# Mutating a minibinder against a DUF218 domain-containing protein

The target is a DUF218 domain-containing protein from the Parcubacteria group.

Target sequence: MKATTGVGIVAFAFGAPETILPNQRIARIAAKKARELNCRVYTQLDIRVEEGIPMEYTEEEPGNPPSTLRIARGAVQWAKRHRLTKLWVVAAKPHLWRAVRDVERAGREVGAQIEIRACKEIEQYPGDSWFCPDSVQDRVRSRGEWNKRENILKFMPFFVYKRLAG

Starting binder sequence: SEKEELLAKLAASPSLKAIFDEFLGRALKFYSEHPGANPDVAGWDDEQLYELALKQAYLMLPVFEAAAKEMDQ

A model of the two together, with the target as the first chain:
């Protein structure tokens, strides 16, 4: 079975473990998009996509997930290995902008010609519905906790950001 | 004072000033384009948002200082 030529999906977890609602939602959206496009998925360990979809996982230790930028860099290397020219990014709505930005910047770091698009199916869920009090990561438990750090990371010049995130 | 110390640091380091000013500019641009991005500050005017952005930049000053030193190496 041939995948759609040159397209892939990159999915980012929003908290831990894999069983929390935001991660299940991300997994379902990524799986649906992968089936529609007949393409591969690159993602984190906390995203369990259904069997039958070609998958690669970021290099990580359980309980120690990589930063958004490290995932983005791995995704670009994966895309280069598979000769992908377009990536759809699946991430929780509050995280989506920075996930897309980091994948775009990771592509620029290595001179890759890869079109990056946010997966619009994320928009079917209200932004506040992505926060999960049961996450082991406290930053994603509420909008207030998320915004404390996110509104600083968004304003960082990228060369400063990569010293923190890289 | 803290303000006088900050201004002296910015005057003494063009790299630090550039980082500080870029952070502040990005924060102000974001708040002007996304007025509901922080519901805890809903209804704040531009001066209040400027003070928030300045507080955030000041909080990150040690990180900016480290980055500026590396730029100057």
């Amino acid at each position: 079975m041939k995948a759609t030529t040159g397209v892939g999906i990159v999915a980012f977890a929003f908290g831990a473990p894999e069983t929390i609602l935001p991660n299940q939602r991300i997994a379902r959206i990524a799986a649906k998009k992968a089936r529609e496009l007949n393409c591969r998925v690159y993602t984190q360990l906390d995203i369990r996509v259904e069997e039958g979809i070609p998958m690669e996982y970021t290099e990580e230790e359980p309980g120690n997930p990589p930063s958004t930028l490290r995932i983005a860099r791995g995704a670009v290397q994966w895309a280069k290995r598979h000769r992908l020219t377009k990536l759809w990014v699946v991430a929780a709505k509050p995280h989506l902008w920075r996930a897309v930005r980091d994948v775009e910047r990771a592509g620029r770091e290595v001179g890759a010609q890869i079109e990056i698009r946010a997966c619009k199916e994320i928009e079917q869920y209200p932004g506040d519905s992505w926060f999960c009090p049961d996450s082991v990561q406290d930053r994603v438990r509420s909008r207030g906790e998320w915004n404390k750090r996110e509104n600083i990371l968004k304003f960082m010049p990228f060369f400063v950001y990569k010293r923190l995130a890289g | 004072s803290e303000k006088e110390e900050l201004l002296a640091k910015l005057a003494a380091s063009p790299s630090l000033k550039a980082i500080f000013d870029e952070f502040l500019g990005r924060a102000l641009k974001f708040y002007s384009e996304h007025p509901g991005a922080n519901p805890d500050v809903a209804g704040w005017d531009d001066e209040q948002l400027y003070e928030l952005a300045l507080k955030q930049a000041y909080l990150m000053l040690p990180v900016f200082e480290a980055a500026a030193k590396e730029m100057d190496q």

All structures here are predicted, and every binding outcome is computed from them rather than measured.

## Variant 1: E70K

Taken on its own, E70K is predicted to weaken binding. In the starting design, our current lead, Glu70 on helix 3 forms a salt bridge with target Arg163. Lysine reverses the charge, probably turning attraction into repulsion, though the variant cannot be placed reliably on the target.

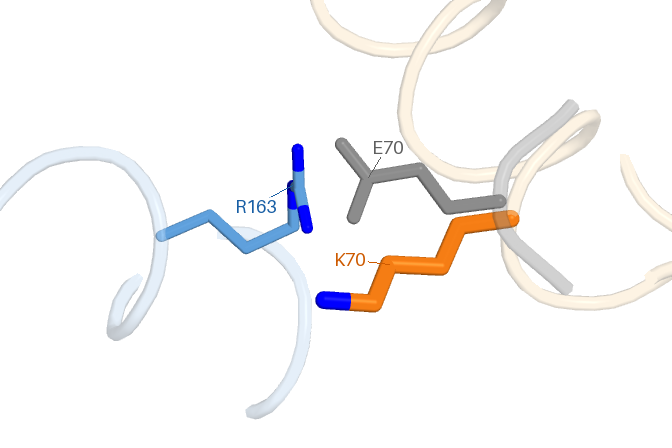
E70K beside target Arg163, with the old side chain in gray, the new one in orange and the target in blue. These views use one predicted model apiece and draw its polar contacts as dashes; a bond that most other predictions lack is treated as absent in the text.

## Variant 2: L59I

Against the target, L59I makes for a binder of about the same predicted strength, so the current lead stays. Neither leucine nor isoleucine at this helix 3 position keeps a consistent target contact, and the two similarly sized hydrophobic groups seem interchangeable.

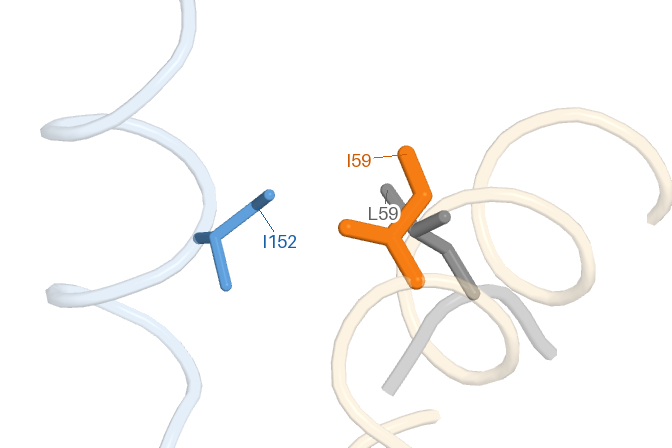
L59I shown with target Ile152.

## Variant 3: F30I

Modelling F30I gives severely impaired binding. Binder Phe30, on helix 2, rests against target Lys154 and Phe155, whereas the isoleucine variant has no dependable bound arrangement. A short, branched side chain probably cannot replace the ring's broad face.

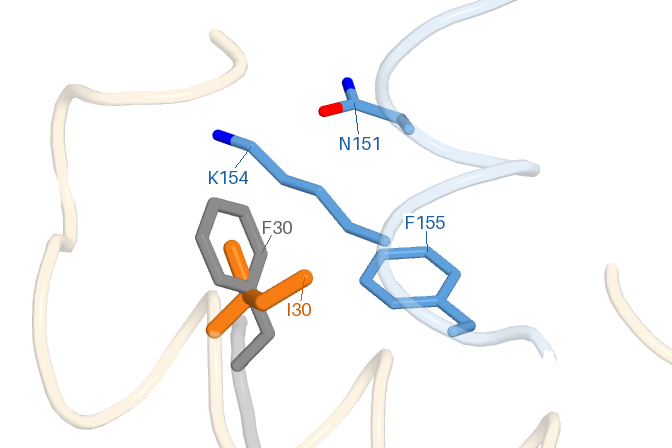
F30I laid onto the earlier design's pose, with target Asn151, Lys154 and Phe155.

## Variant 4: L59A

For L59A, the computed effect on binding is unfavorable. Binder Leu59 has no lasting target contact to lose, and the variant's placement is uncertain, so contacts do not explain this. Since isoleucine is tolerated, hydrophobic bulk here may support the binder's own fold.

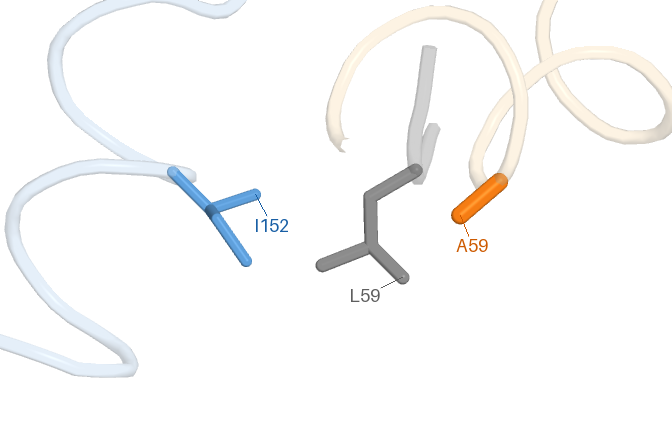
L59A shown with target Ile152.

## Variant 5: F30P

Consider F30P. Relative to the current lead, predicted affinity falls sharply. The ring that meets target Lys154 and Phe155 is gone again, and no convincing complex emerges. Proline also lacks a backbone hydrogen bond donor and may distort helix 2.

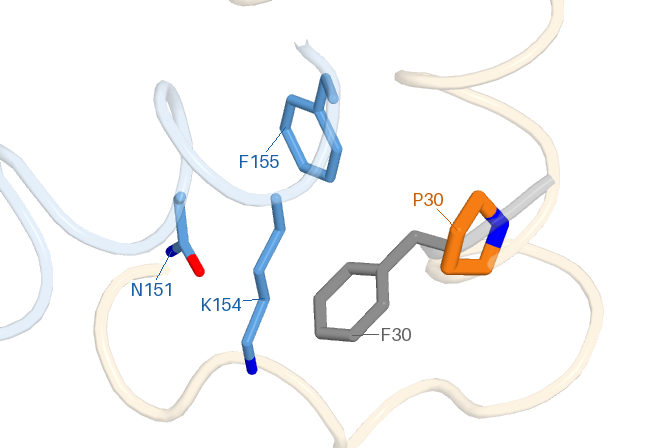
F30P laid onto the earlier design's pose, with target Asn151, Lys154 and Phe155.

## Variant 6: F30L

By itself, F30L is predicted to weaken binding greatly, and the binder's position on the target becomes unclear. Leucine is hydrophobic and suits helices, so those properties seem insufficient. The three replacements together suggest that packing against target Lys154 and Phe155 depends on a large, flat ring.

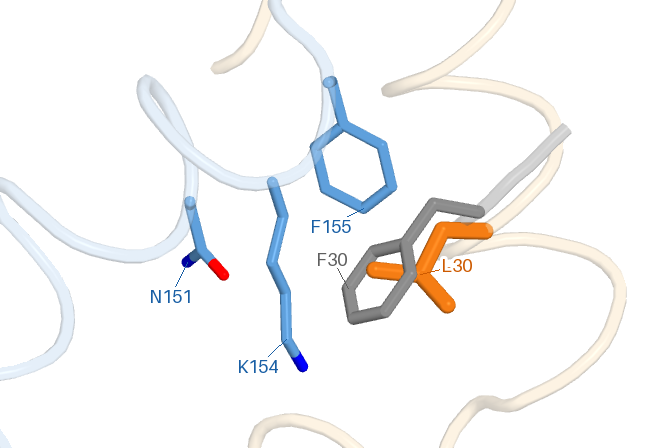
F30L with target Asn151, Lys154 and Phe155.

## Variant 7: Y31L

Y31L makes for a worse binder in the prediction. Binder Tyr31, on helix 2, also leans on target Phe155, while the leucine variant yields no trustworthy pose. Contact between aromatic rings may matter here too.

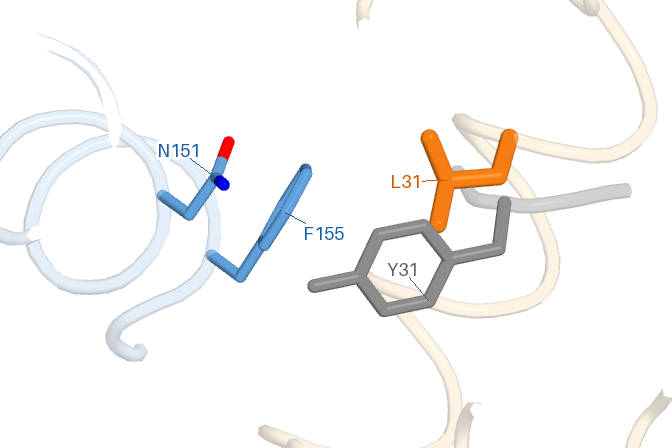
Y31L with target Asn151 and Phe155.

## Variant 8: N38D

Modelling N38D gives improved binding. Asn38, in a binder loop, only grazes target Asn147 and Asn151, but aspartate forms a hydrogen bond to Asn151. Its carboxylate is a stronger acceptor of nearly the same shape, which plausibly firms up a marginal contact. N38D is carried forward.

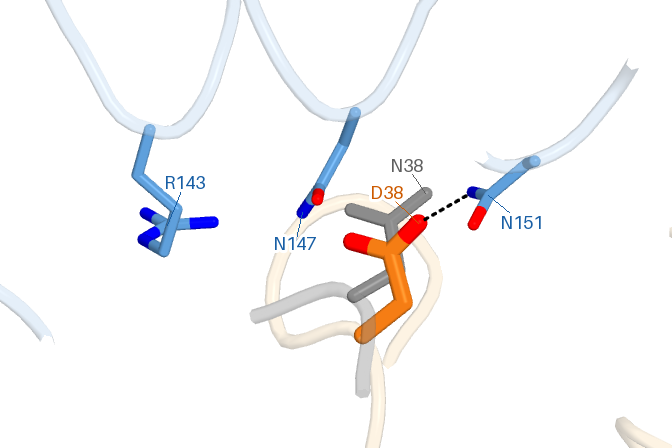
N38D with target Arg143, Asn147 and Asn151.

## Variant 9: D38F

For D38F, the expected effect on binding is strongly unfavorable. Phenylalanine cannot reproduce the hydrogen bond from binder Asp38 to target Asn151, and the modelled complex is unreliable. A bulky nonpolar ring probably fits this polar patch poorly, and the current lead keeps Asp38.

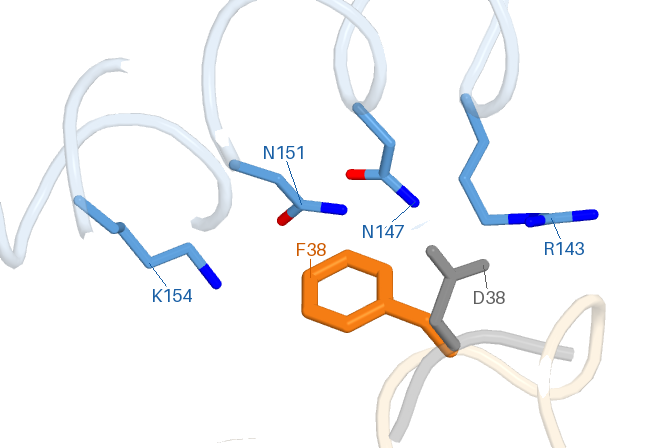
D38F laid onto the earlier design's pose, with target Arg143, Asn147, Asn151 and Lys154.

## Variant 10: F23Y

Consider F23Y. Predicted affinity drops below that of the current lead. Binder Phe23, on helix 2, nestles against target Ile152, Phe155 and Met156, and tyrosine keeps only the first two. Elsewhere, binder Tyr31 gains a hydrogen bond to target Asn151 and binder Ala67 picks up contact with target Phe159, but these do not compensate. The added hydroxyl may be costly to bury among hydrophobic groups.

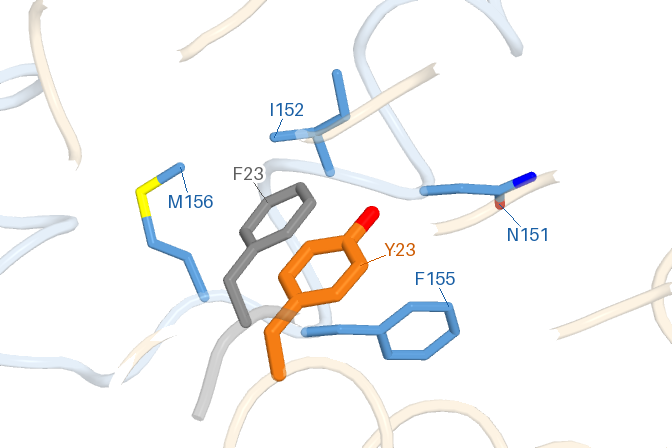
F23Y with target Asn151, Ile152, Phe155 and Met156.

## Variant 11: A27K

Taken on its own, A27K is predicted to strengthen binding greatly. Binder Ala27, on helix 2, touches target Phe155. Lysine preserves that contact and adds a hydrogen bond to the backbone of target Asn151. Its long hydrocarbon stem probably lies along the ring while the amino tip reaches a carbonyl.

Nearby, binder Phe30 gains packing with target Lys154, and binder Tyr31 hydrogen bonds to target Asn151. Binder Arg26 also comes close to the like-charged target Arg105, a possible cost. A27K joins N38D in the current lead.

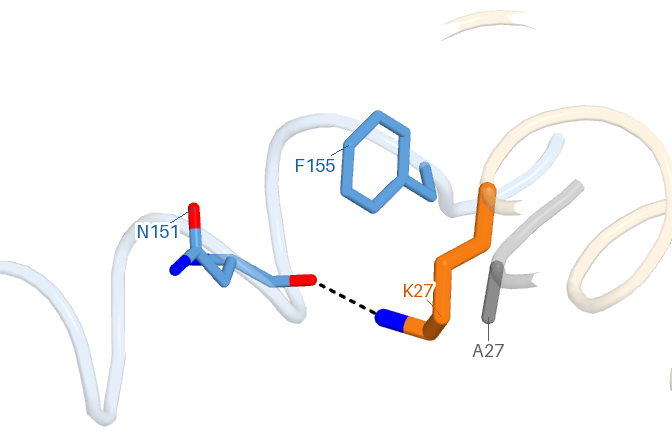
A27K with target Asn151 and Phe155.

## Variant 12: A67E

Against the target, A67E makes for a weaker predicted binder. Like Ala67 on binder helix 3, glutamate contacts target Phe159 and Val160, and it adds packing and a salt bridge with target Arg163. However, binder Arg26 loses its hydrogen bond to the backbone of target Met156. That loss, or the cost of putting charge against hydrophobic residues, may outweigh the new bridge.

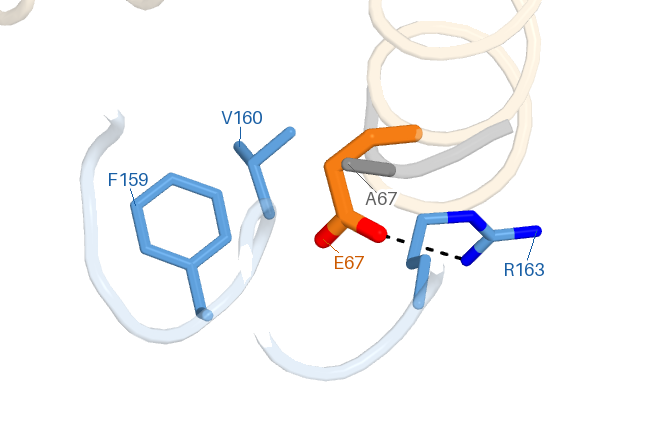
A67E with target Phe159, Val160 and Arg163.

## Variant 13: M71R

Modelling M71R shows essentially unaltered binding. Both methionine and arginine at this helix 3 position lie against target Phe159, so arginine's hydrocarbon stem presumably does the same job. The current lead retains Met71.

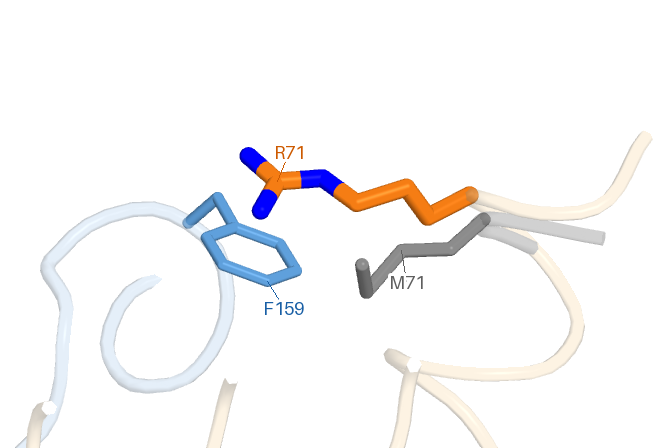
M71R with target Phe159.

## Variant 14: E22V

For E22V, the computed effect on binding is roughly neutral. Valine keeps the contact that Glu22, on binder helix 2, makes with target Pro157, and binder Ile19 now touches that proline too. The negative charge seems dispensable, but the mutation is not adopted.

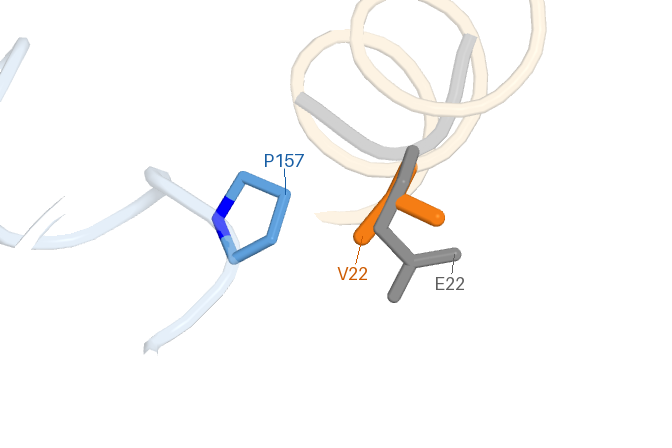
E22V with target Pro157.

## Variant 15: R26N

Consider R26N. Relative to the current lead, predicted affinity rises. Binder Arg26, on helix 2, contacts target Phe155 and hydrogen bonds to the backbone of target Met156, but sits near target Arg105. Asparagine still contacts Phe155 and bonds to that residue's backbone instead. Relief of charge repulsion, with a backbone bond still in place, is a likely explanation.

Binder Ile19 also gains contact with target Pro157, while binder Met60 and Ala67 lose touch with target Leu164 and Phe159, respectively. R26N is carried forward.

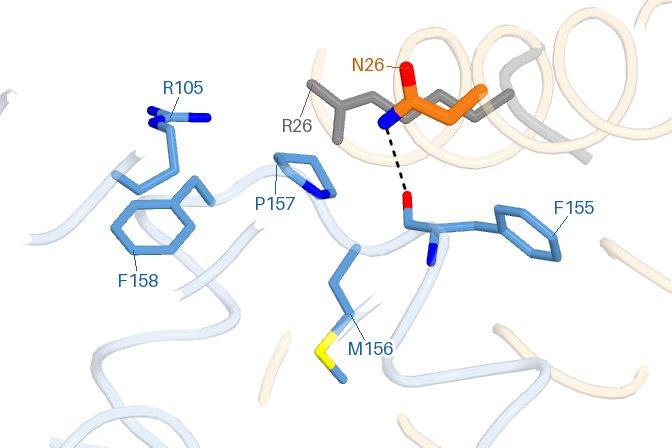
R26N with target Arg105, Phe155, Met156, Pro157 and Phe158.

## Variant 16: Q56I

By itself, Q56I is predicted to weaken binding. Glutamine and isoleucine at this helix 3 position both meet target Ile152, so the cause may lie in shifts elsewhere. Binder Phe23 trades target Ile152 for Met156 and Pro157, and binder Met60 regains target Leu164. Meanwhile binder Ile19 leaves target Pro157 and, perhaps more importantly, binder Lys27 loses its bond to the backbone of target Asn151.

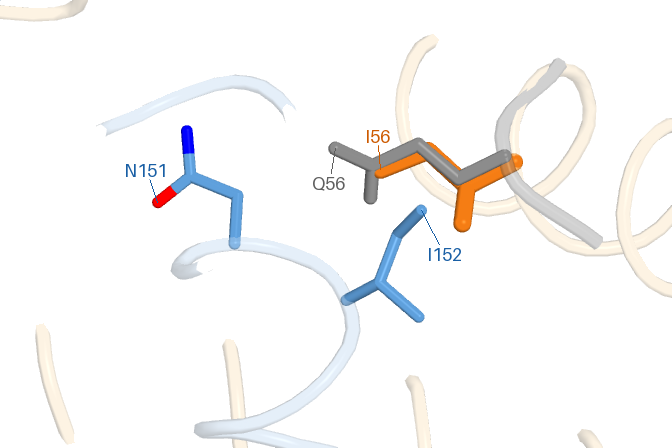
Q56I with target Asn151 and Ile152.

## Combining N38D, A27K and R26N

The best design overall carries these three mutations. Its interface is modelled with confidence, and its predicted binding is far better than the starting design's.

Final binder sequence: SEKEELLAKLAASPSLKAIFDEFLGNKLKFYSEHPGADPDVAGWDDEQLYELALKQAYLMLPVFEAAAKEMDQ

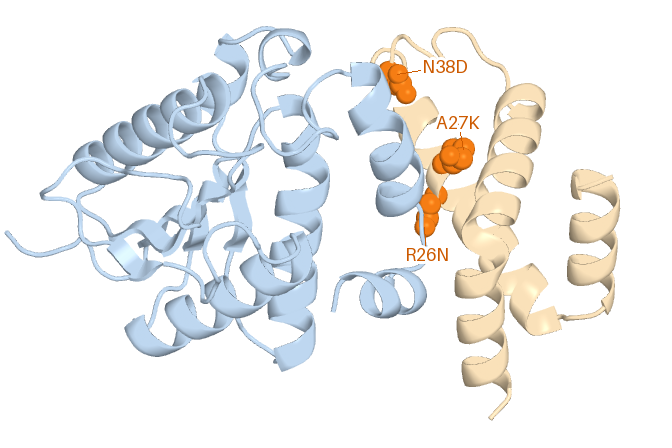
The whole final complex, with the target in pale blue, the binder in pale orange and the side chains that differ from the start as orange spheres.

## What this target wants from a binder

The predictions favor aromatic rings at binder positions 23, 30 and 31 around target Phe155, with Phe30 especially sensitive to replacement. Binder Ile19, Met60, Val63, Phe64 and Ala67 cover the adjoining hydrophobic surface, although only Ala67 is tested.

They also favor well-placed polar groups on the binder: Lys27 and a neutral Asn26 bonding to the target backbone, Asp38 bonding to target Asn147 and Asn151 in the final model, and Glu70 pairing with target Arg163. The untested binder Asp40 forms another salt bridge, with target Arg143.

Binder positions 22 and 71 tolerate the replacements tried, while position 59 seems to need bulk. The predictions argue against removing the rings at 30 and 31, or introducing a hydroxyl at 23, a bulky nonpolar group at 38, isoleucine at 56, negative charge at 67 or positive charge at 70.